Q: What surface of the target does this binder cover?

A: It covers a patch of helices and adjoining loops on Mini-ribonuclease 3 from Oribacterium sp. oral taxon 078, where arginines lie among hydrophobic side chains and glycines. Every structure and binding outcome here is a computed prediction, with no measurement behind it.

Q: The target sequence is: MEQELREGASLFPEYYERSLGLSKGRDGDCPSLVLAYLGDGLYDLFVRDYVIFHYPGNIKRMNEKKKRLVCASAQSEIMGYLIGRKGLTEREMAVYRRARNHRSESRSKNSTILDYRRATGFEALLGDLYLRREGERLMELVSLGIRHLEGELHEG

The starting minibinder, 73 residues long, is: MSSGSSAERRREARRKMREAVERFRAAEARYEEVERRIAEGGSPELEEERNALENEMADAKEAYHIYKFIYNQ

Folding the sequences together gives this model.
């Protein structure tokens, strides 16, 4: 019996999730830093895939491009764009802000504290959307973010 | 929130942008003072204040982005 697809779009096949035992969701909301932990890996994967397709070349240049798109300042800039255009729902903003405001015990040497906090919020937002099986919304935000960083979107 | 003509909307947005900048600067100045005190010998109260100021600066920055977008419409 095939499973219904009405519960939203998962980014990965059901077989993937069952093979890792992921079909049991967490009871209640997932902690902000756990969401960010997951979102960090997801966004890195998406950017690697994007770079391989759109910037063919040697691995050194691909890695340099990837780093520029995934660094904290880039993620912070994406959030500024999404917030400014009012492109986030109230729930999405709440998830972002909760993670952004989480007390941090580590300080990044490679970014400002504000960029680090906002990047953590961005990653938590992506992790939340993934766990809620809102894959189309997740990719919409990622696409808007990457296109903004690349200067491919019209302002306004 | 008042609404009006396009010119009035832009003037209101510009005023709100200036308010957000002032809010950010005030939080930033206090943040720098708290950072100095933590470097000289912190306390749980100073660490908590630093965290609150970081959140306030982020809030002000995000308000600025919202009104800047409105101003540029």
């Amino acid at each position: 019996m095939e499973q219904e697809l009405r519960e939203g779009a998962s980014l990965f096949p059901e077989y993937y999730e069952r093979s890792l035992g992921l079909s049991k969701g967490r009871d209640g909301d997932c902690p902000s830093l756990v969401l960010a932990y997951l979102g960090d890996g997801l966004y890195d994967l998406f950017v690697r895939d994007y770079v391989i397709f759109h910037y063919p070349g040697n691995i050194k240049r691909m890695n340099e491009k990837k780093k520029r798109l995934v660094c904290a300042s880039a993620q912070s800039e994406i959030m500024g764009y999404l917030i400014g255009r009012k492109g986030l729902t109230e729930r999405e903003m709440a998830v972002y802000r909760r993670a952004r405001n989480h007390r941090s015990e580590s300080r990044s040497k490679n970014s400002t504290i504000l960029d680090y906090r906002r990047a953590t919020g961005f990653e938590a937002l992506l992790g939340d959307l993934y766990l809620r099986r809102e894959g189309e919304r997740l990719m919409e935000l990622v696409s808007l973010g990457i296109r903004h960083l690349e200067g491919e979107l019209h302002e306004g | 929130m008042s609404s009006g003509s396009s010119a009035e909307r832009r003037r209101e947005a510009r005023r709100k942008m200036r308010e957000a900048v002032e809010r950010f600067r005030a939080a930033e100045a206090r943040y720098e003072e708290v950072e100095r005190r933590i470097a000289e010998g912190g306390s749980p109260e100073l660490e908590e204040e630093r965290n609150a100021l970081e959140n306030e600066m982020a809030d002000a920055k995000e308000a600025y982005h919202i009104y800047k977008f409105i101003y540029n419409q």

What happens with arginine in place of the binder's Phe69?

A: Phe69, on the binder's second helix, rests against the target's Gly84 and Arg85. The substitution is predicted to impair binding severely. No reliable bound arrangement emerges, plausibly because a flat ring gives way to a positive charge beside Arg85.

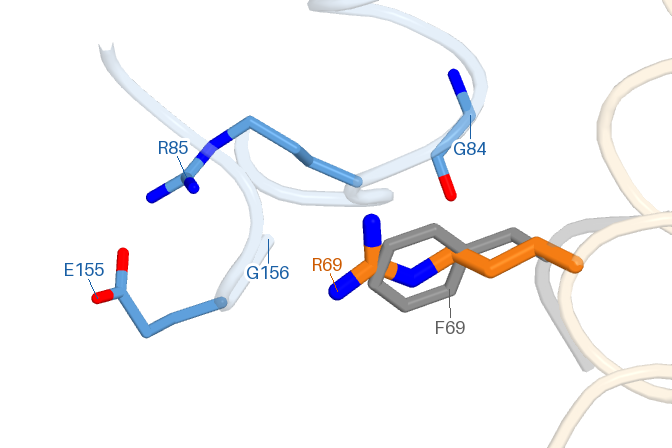
Arginine in place of Phe69, with the old side chain gray, the new one orange, and target residues including Gly84 and Arg85 blue. Each close-up shows one of several predicted models, with close polar atoms joined by dashes; some don't hold up in repeat predictions, and the text doesn't count them.

Q: What about leucine in place of Glu62?

A: On the same helix, Glu62 touches the target's Ile83, hydrogen-bonds to Tyr96, and forms salt bridges with Arg97, Arg100 and Arg118. This design is far less likely to bind, by the model, and cannot be placed with confidence. Leucine presumably leaves those arginines without a countercharge.

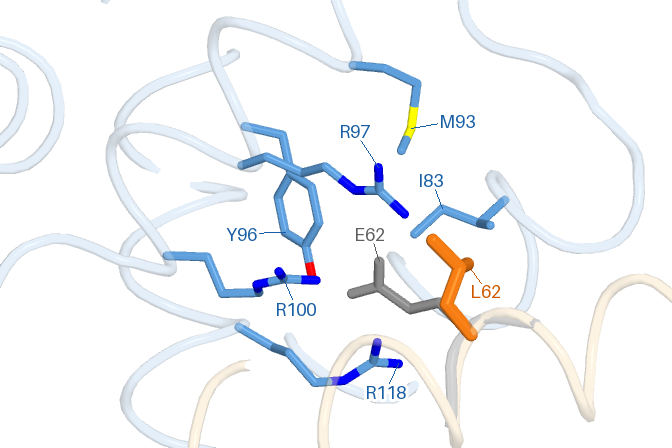
Leucine in place of Glu62, overlaid on the earlier pose near the target's Tyr96, Arg97, Arg100 and Arg118.

Q: And glutamate in place of Pro44?

A: Pro44, near the start of the second helix, has no lasting contact with the target. Binding is predicted to improve, and this design becomes the running best. Glu44 forms a salt bridge with the target's loop residue Arg103, which probably helps by extending the interface.

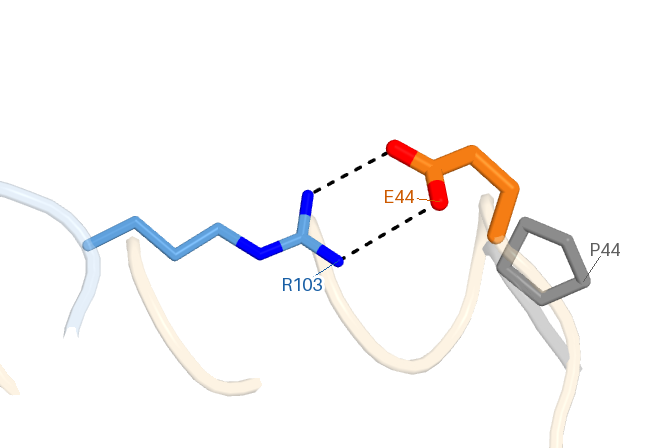
Glutamate in place of Pro44, beside the target's Arg103.

Q: With Glu44 kept, what of glycine in place of Asn51 and isoleucine in place of Glu62?

A: Asn51 lies against the target's Arg103 and hydrogen-bonds to Arg117, while Glu62 engages the arginine cluster. The model makes this pair much less likely to bind and finds no convincing pose. Lost polar contacts or a helix loosened by glycine could be responsible, but the effects cannot be separated.

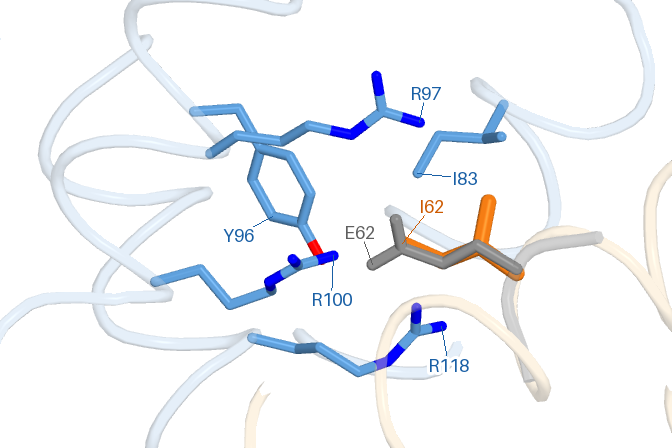
Isoleucine in place of Glu62, overlaid on the earlier pose near the target's Ile83, Tyr96 and Arg100.

Q: How about tyrosine in place of Phe24 with arginine in place of Asn51?

A: Phe24 reaches from the first helix to the target's Leu114, and Asn51 meets its Arg103 and Arg117. Together the substitutions are predicted to impair binding greatly, leaving the binder's position uncertain. Arg51 may repel those arginines, although the added hydroxyl could also matter.

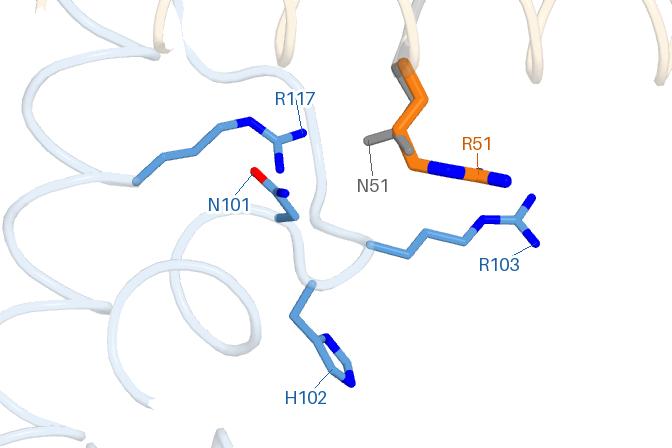
Arginine in place of Asn51, near the target's Asn101, His102, Arg103 and Arg117.

Q: And tryptophan in place of Glu47 with glutamine in place of Glu62?

A: Glu47 leans on the target's Arg103, and Glu62 pairs with its Arg97, Arg100 and Arg118. By the model, binding becomes far less likely, with no dependable complex. Glutamine keeps glutamate's shape without its charge, a plausible cause, though the bulky tryptophan may contribute.

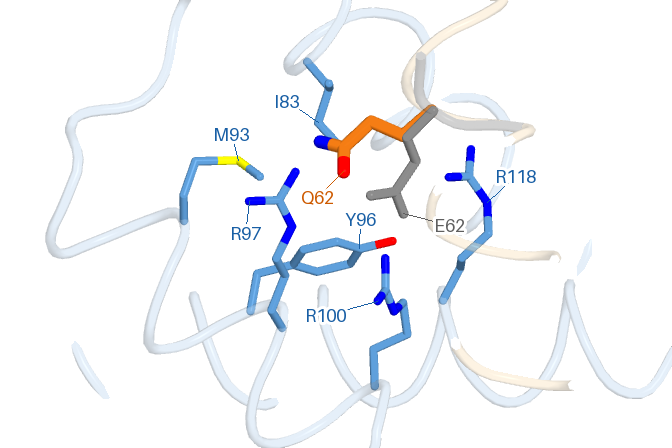
Glutamine in place of Glu62, overlaid on the earlier pose near the target's Arg97, Arg100 and Arg118.

Q: What does isoleucine in place of Phe69 do?

A: The original ring covers the target's Gly84 and Arg85. Isoleucine is predicted to impair binding. It keeps the Gly84 contact but loses Arg85, suggesting that a short, branched side chain covers this surface less well.

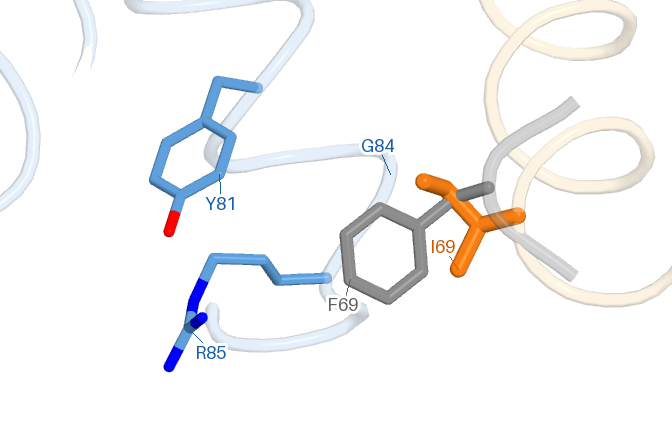
Isoleucine in place of Phe69, near the target's Tyr81, Gly84 and Arg85.

Q: What about glycine in place of Asp59?

A: Asp59, midway along the second helix, makes a salt bridge to the target's Arg100. The design is much less likely to bind, by the model, and its placement is unresolved. Losing the charge pair probably hurts, and glycine may also weaken the helix.

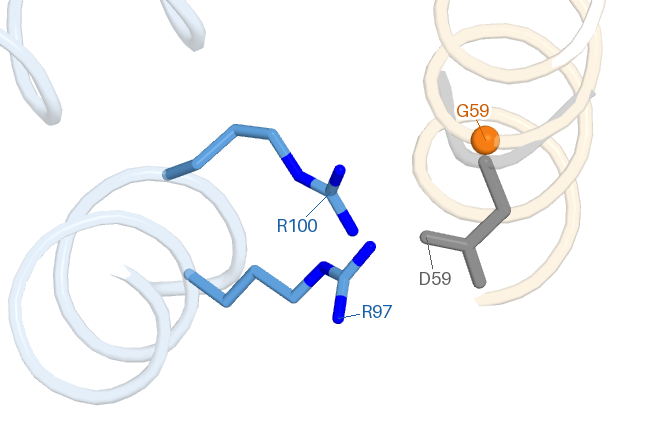
Glycine in place of Asp59, overlaid on the earlier pose near the target's Arg97 and Arg100.

Q: And glutamine in place of Glu47?

A: Glu47 sits against the target's Arg103. Predicted binding is essentially unchanged, so the running best keeps glutamate. Gln47 only grazes Arg103, which suggests that neither this contact nor this charge contributes much.

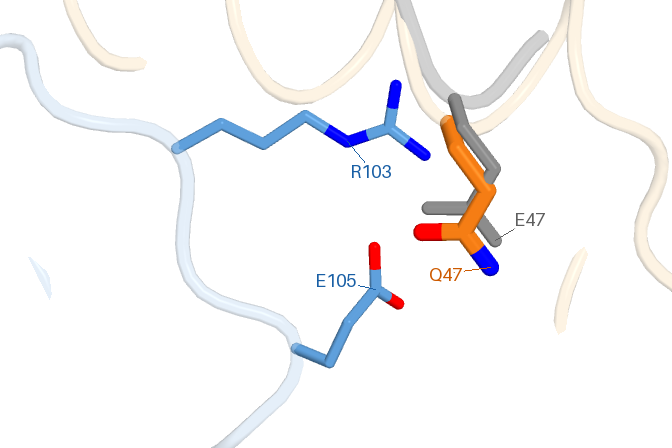
Glutamine in place of Glu47, near the target's Arg103 and Glu105.

Q: How does isoleucine in place of Asn55 fare?

A: In the running best, Asn55 touches the target's Asn101 and hydrogen-bonds to Arg117. The substitution is predicted to improve binding and is carried forward. Ile55 stays against Asn101 without the hydrogen bond. The contacts alone do not explain the gain, though isoleucine may suit the helix better than asparagine.

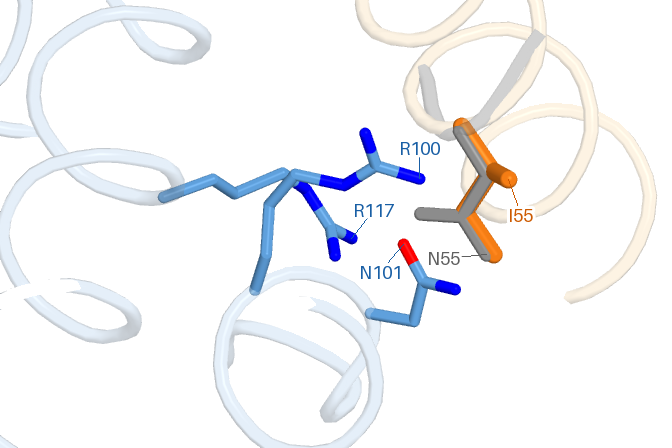
Isoleucine in place of Asn55, near the target's Arg100, Asn101 and Arg117.

Q: From there, what about valine in place of Ile55 with glutamine in place of Glu62?

A: Ile55 contacts the target's Asn101, while Glu62 meets its Ile83, Tyr96 and arginine cluster. A large impairment of binding is predicted, and no trustworthy pose results. Neutralizing position 62 is again a likely cause, but the smaller valine cannot be ruled out.

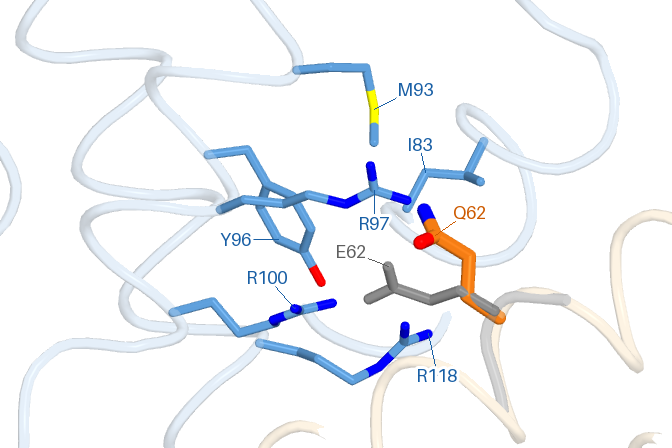
Glutamine in place of Glu62, overlaid on the earlier pose near the target's Ile83, Tyr96 and Arg118.

Q: And tryptophan in place of Phe69?

A: Phe69 still lies over the target's Gly84 and Arg85. Tryptophan makes binding far less likely, by the model, which settles on no clear arrangement. The larger ring system may not fit so close to the target's backbone.

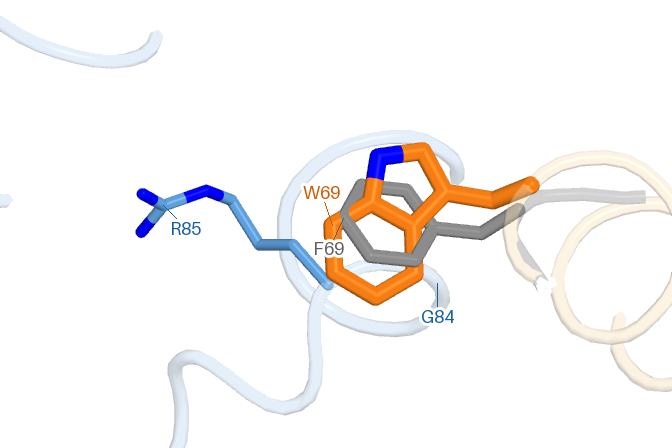
Tryptophan in place of Phe69, overlaid on the earlier pose near the target's Gly84 and Arg85.

Q: What about leucine in place of Phe69?

A: The ring's target partners are again Gly84 and Arg85. Leucine is predicted to impair binding sharply. It touches both, and the binder's Lys61 now sits near the like charge of the target's Arg118. These contacts hardly explain so large a drop, though a flat ring may lie better over glycine.

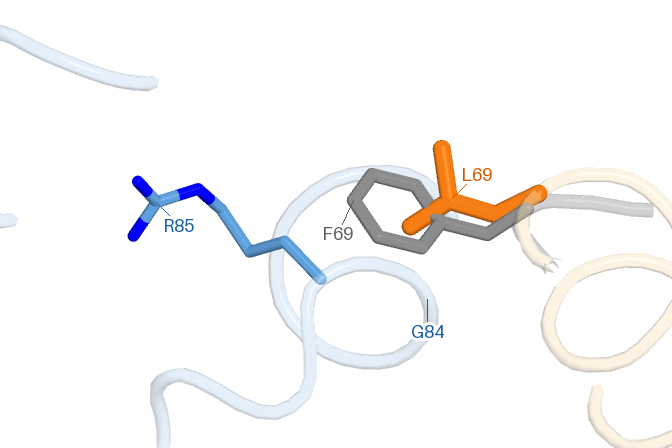
Leucine in place of Phe69, beside the target's Gly84 and Arg85.

Q: What follows from glutamate in place of Ala58?

A: Ala58 tucks against the target's Arg100. According to the model, this design is much less likely to bind and has no well-defined position. Despite the nearby positive charge, there is probably too little room for glutamate.

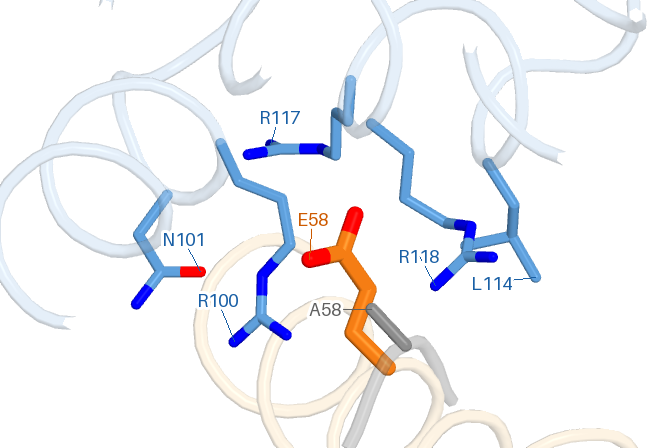
Glutamate in place of Ala58, overlaid on the earlier pose near the target's Arg100, Leu114, Arg117 and Arg118.

Q: And asparagine in place of Asp59?

A: Asp59 pairs with the target's Arg100. The prediction is severely impaired binding, without a credible complex. Asparagine is nearly the same size, so this result and the glycine one both point to the negative charge.

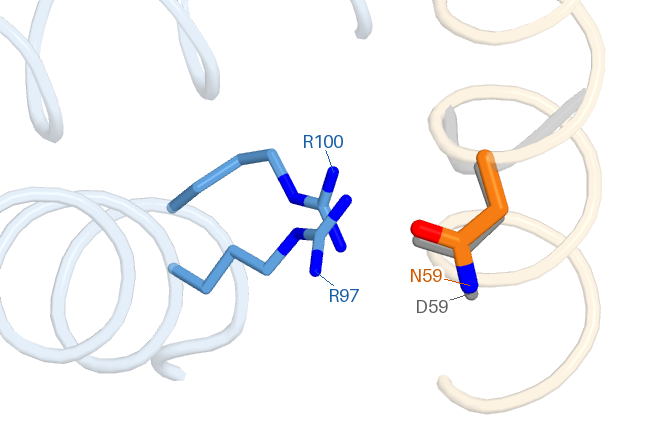
Asparagine in place of Asp59, overlaid on the earlier pose near the target's Arg97 and Arg100.

Q: How about aspartate in place of Glu54?

A: Glu54 forms salt bridges with the target's Arg107 and Arg117 and rests on Ile113. Shortening it leaves the design far less likely to bind, by the model. Asp54 holds Arg117 but loses Arg107 and Ile113, and the binder's Lys61 approaches the target's Arg118. Reach appears to matter here.

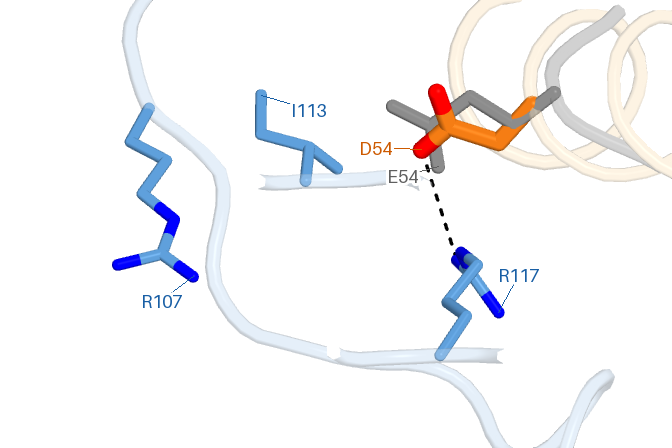
Aspartate in place of Glu54, near the target's Arg107, Ile113 and Arg117.

Q: What does asparagine in place of Ile66 do?

A: Ile66 makes a hydrophobic contact with the target's Ile83. This substitution is predicted to impair binding. Asn66 merely brushes Ile83, Gly84 and Lys86, so lost nonpolar packing is the likely cost.

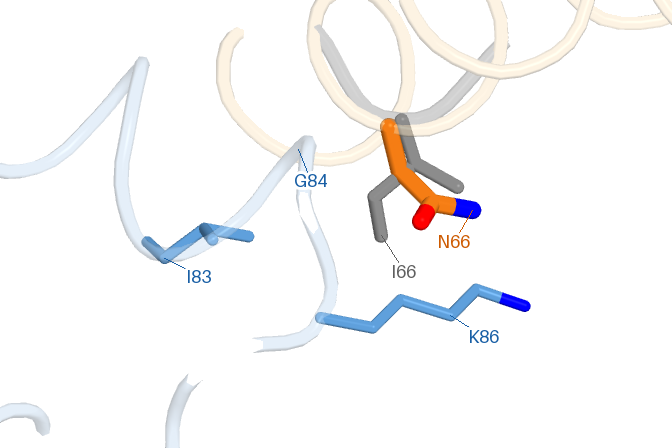
Asparagine in place of Ile66, near the target's Ile83, Gly84 and Lys86.

Q: And aspartate in place of Glu62 with aspartate in place of His65?

A: Glu62 contacts the target's Ile83, Tyr96, Arg97, Arg100 and Arg118, and His65 lies on its Gly80. The pair is more likely to bind, by the model, and joins the running best. Asp62 gives up Arg97 but keeps Ile83, the Tyr96 hydrogen bond and the other salt bridges. Asp65 stays on Gly80 and adds a salt bridge to Arg118. The binder's Lys61 takes over from its Met57 against the target's Leu114, while sitting near the like charge of Arg118. Extra negative charge around Arg118 may explain the gain, but neither substitution can be credited alone.

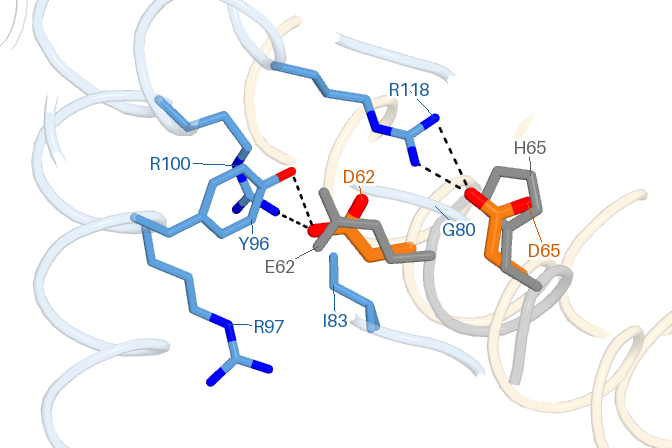
Aspartate in place of both Glu62 and His65, near the target's Gly80, Tyr96, Arg100 and Arg118.

Q: Which design is best overall?

A: The one combining Glu44, Ile55, Asp62 and Asp65. By the model, it is far more likely to bind than the starting design, and its interface is predicted with confidence.

Its sequence is: MSSGSSAERRREARRKMREAVERFRAAEARYEEVERRIAEGGSEELEEERNALEIEMADAKDAYDIYKFIYNQ

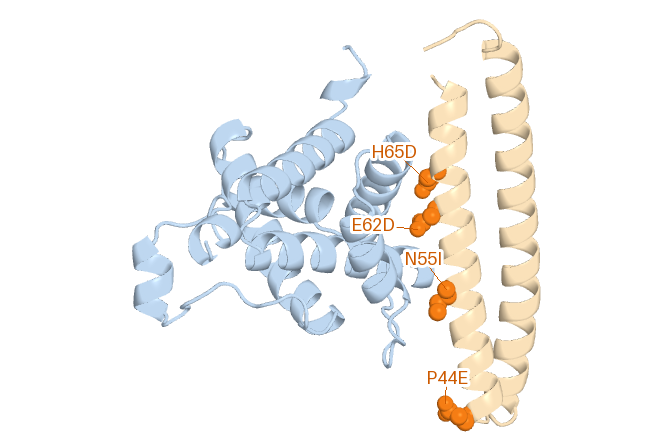
The final complex, with the target pale blue, the binder pale orange, and side chains that differ from the start as orange spheres.

Q: What does this target want from a binder?

A: The predictions favor a helix that presents well-placed acids to the target's arginines: Glu44 for Arg103, a full-length Glu54 for Arg107 and Arg117, Asp59 for Arg100, and acids at 62 and 65 around Arg118. Among these binder residues, they favor isoleucine at 55, a small alanine at 58, a hydrophobic Ile66 against the target's Ile83, and phenylalanine at 69 over its Gly84 and Arg85. Position 47 tolerates glutamine.

They disfavor neutralizing Asp59, shortening Glu54, putting polar asparagine at 66, or exchanging Phe69 for a charged, aliphatic or larger side chain. Every design without an acid at 62 is predicted to fare much worse, as are those that replace Asn51, although Asn51 never changes alone. Glutamate at 58 suggests a limit: even on this positive surface, an added acid is expected to help only where it has room and can reach a partner.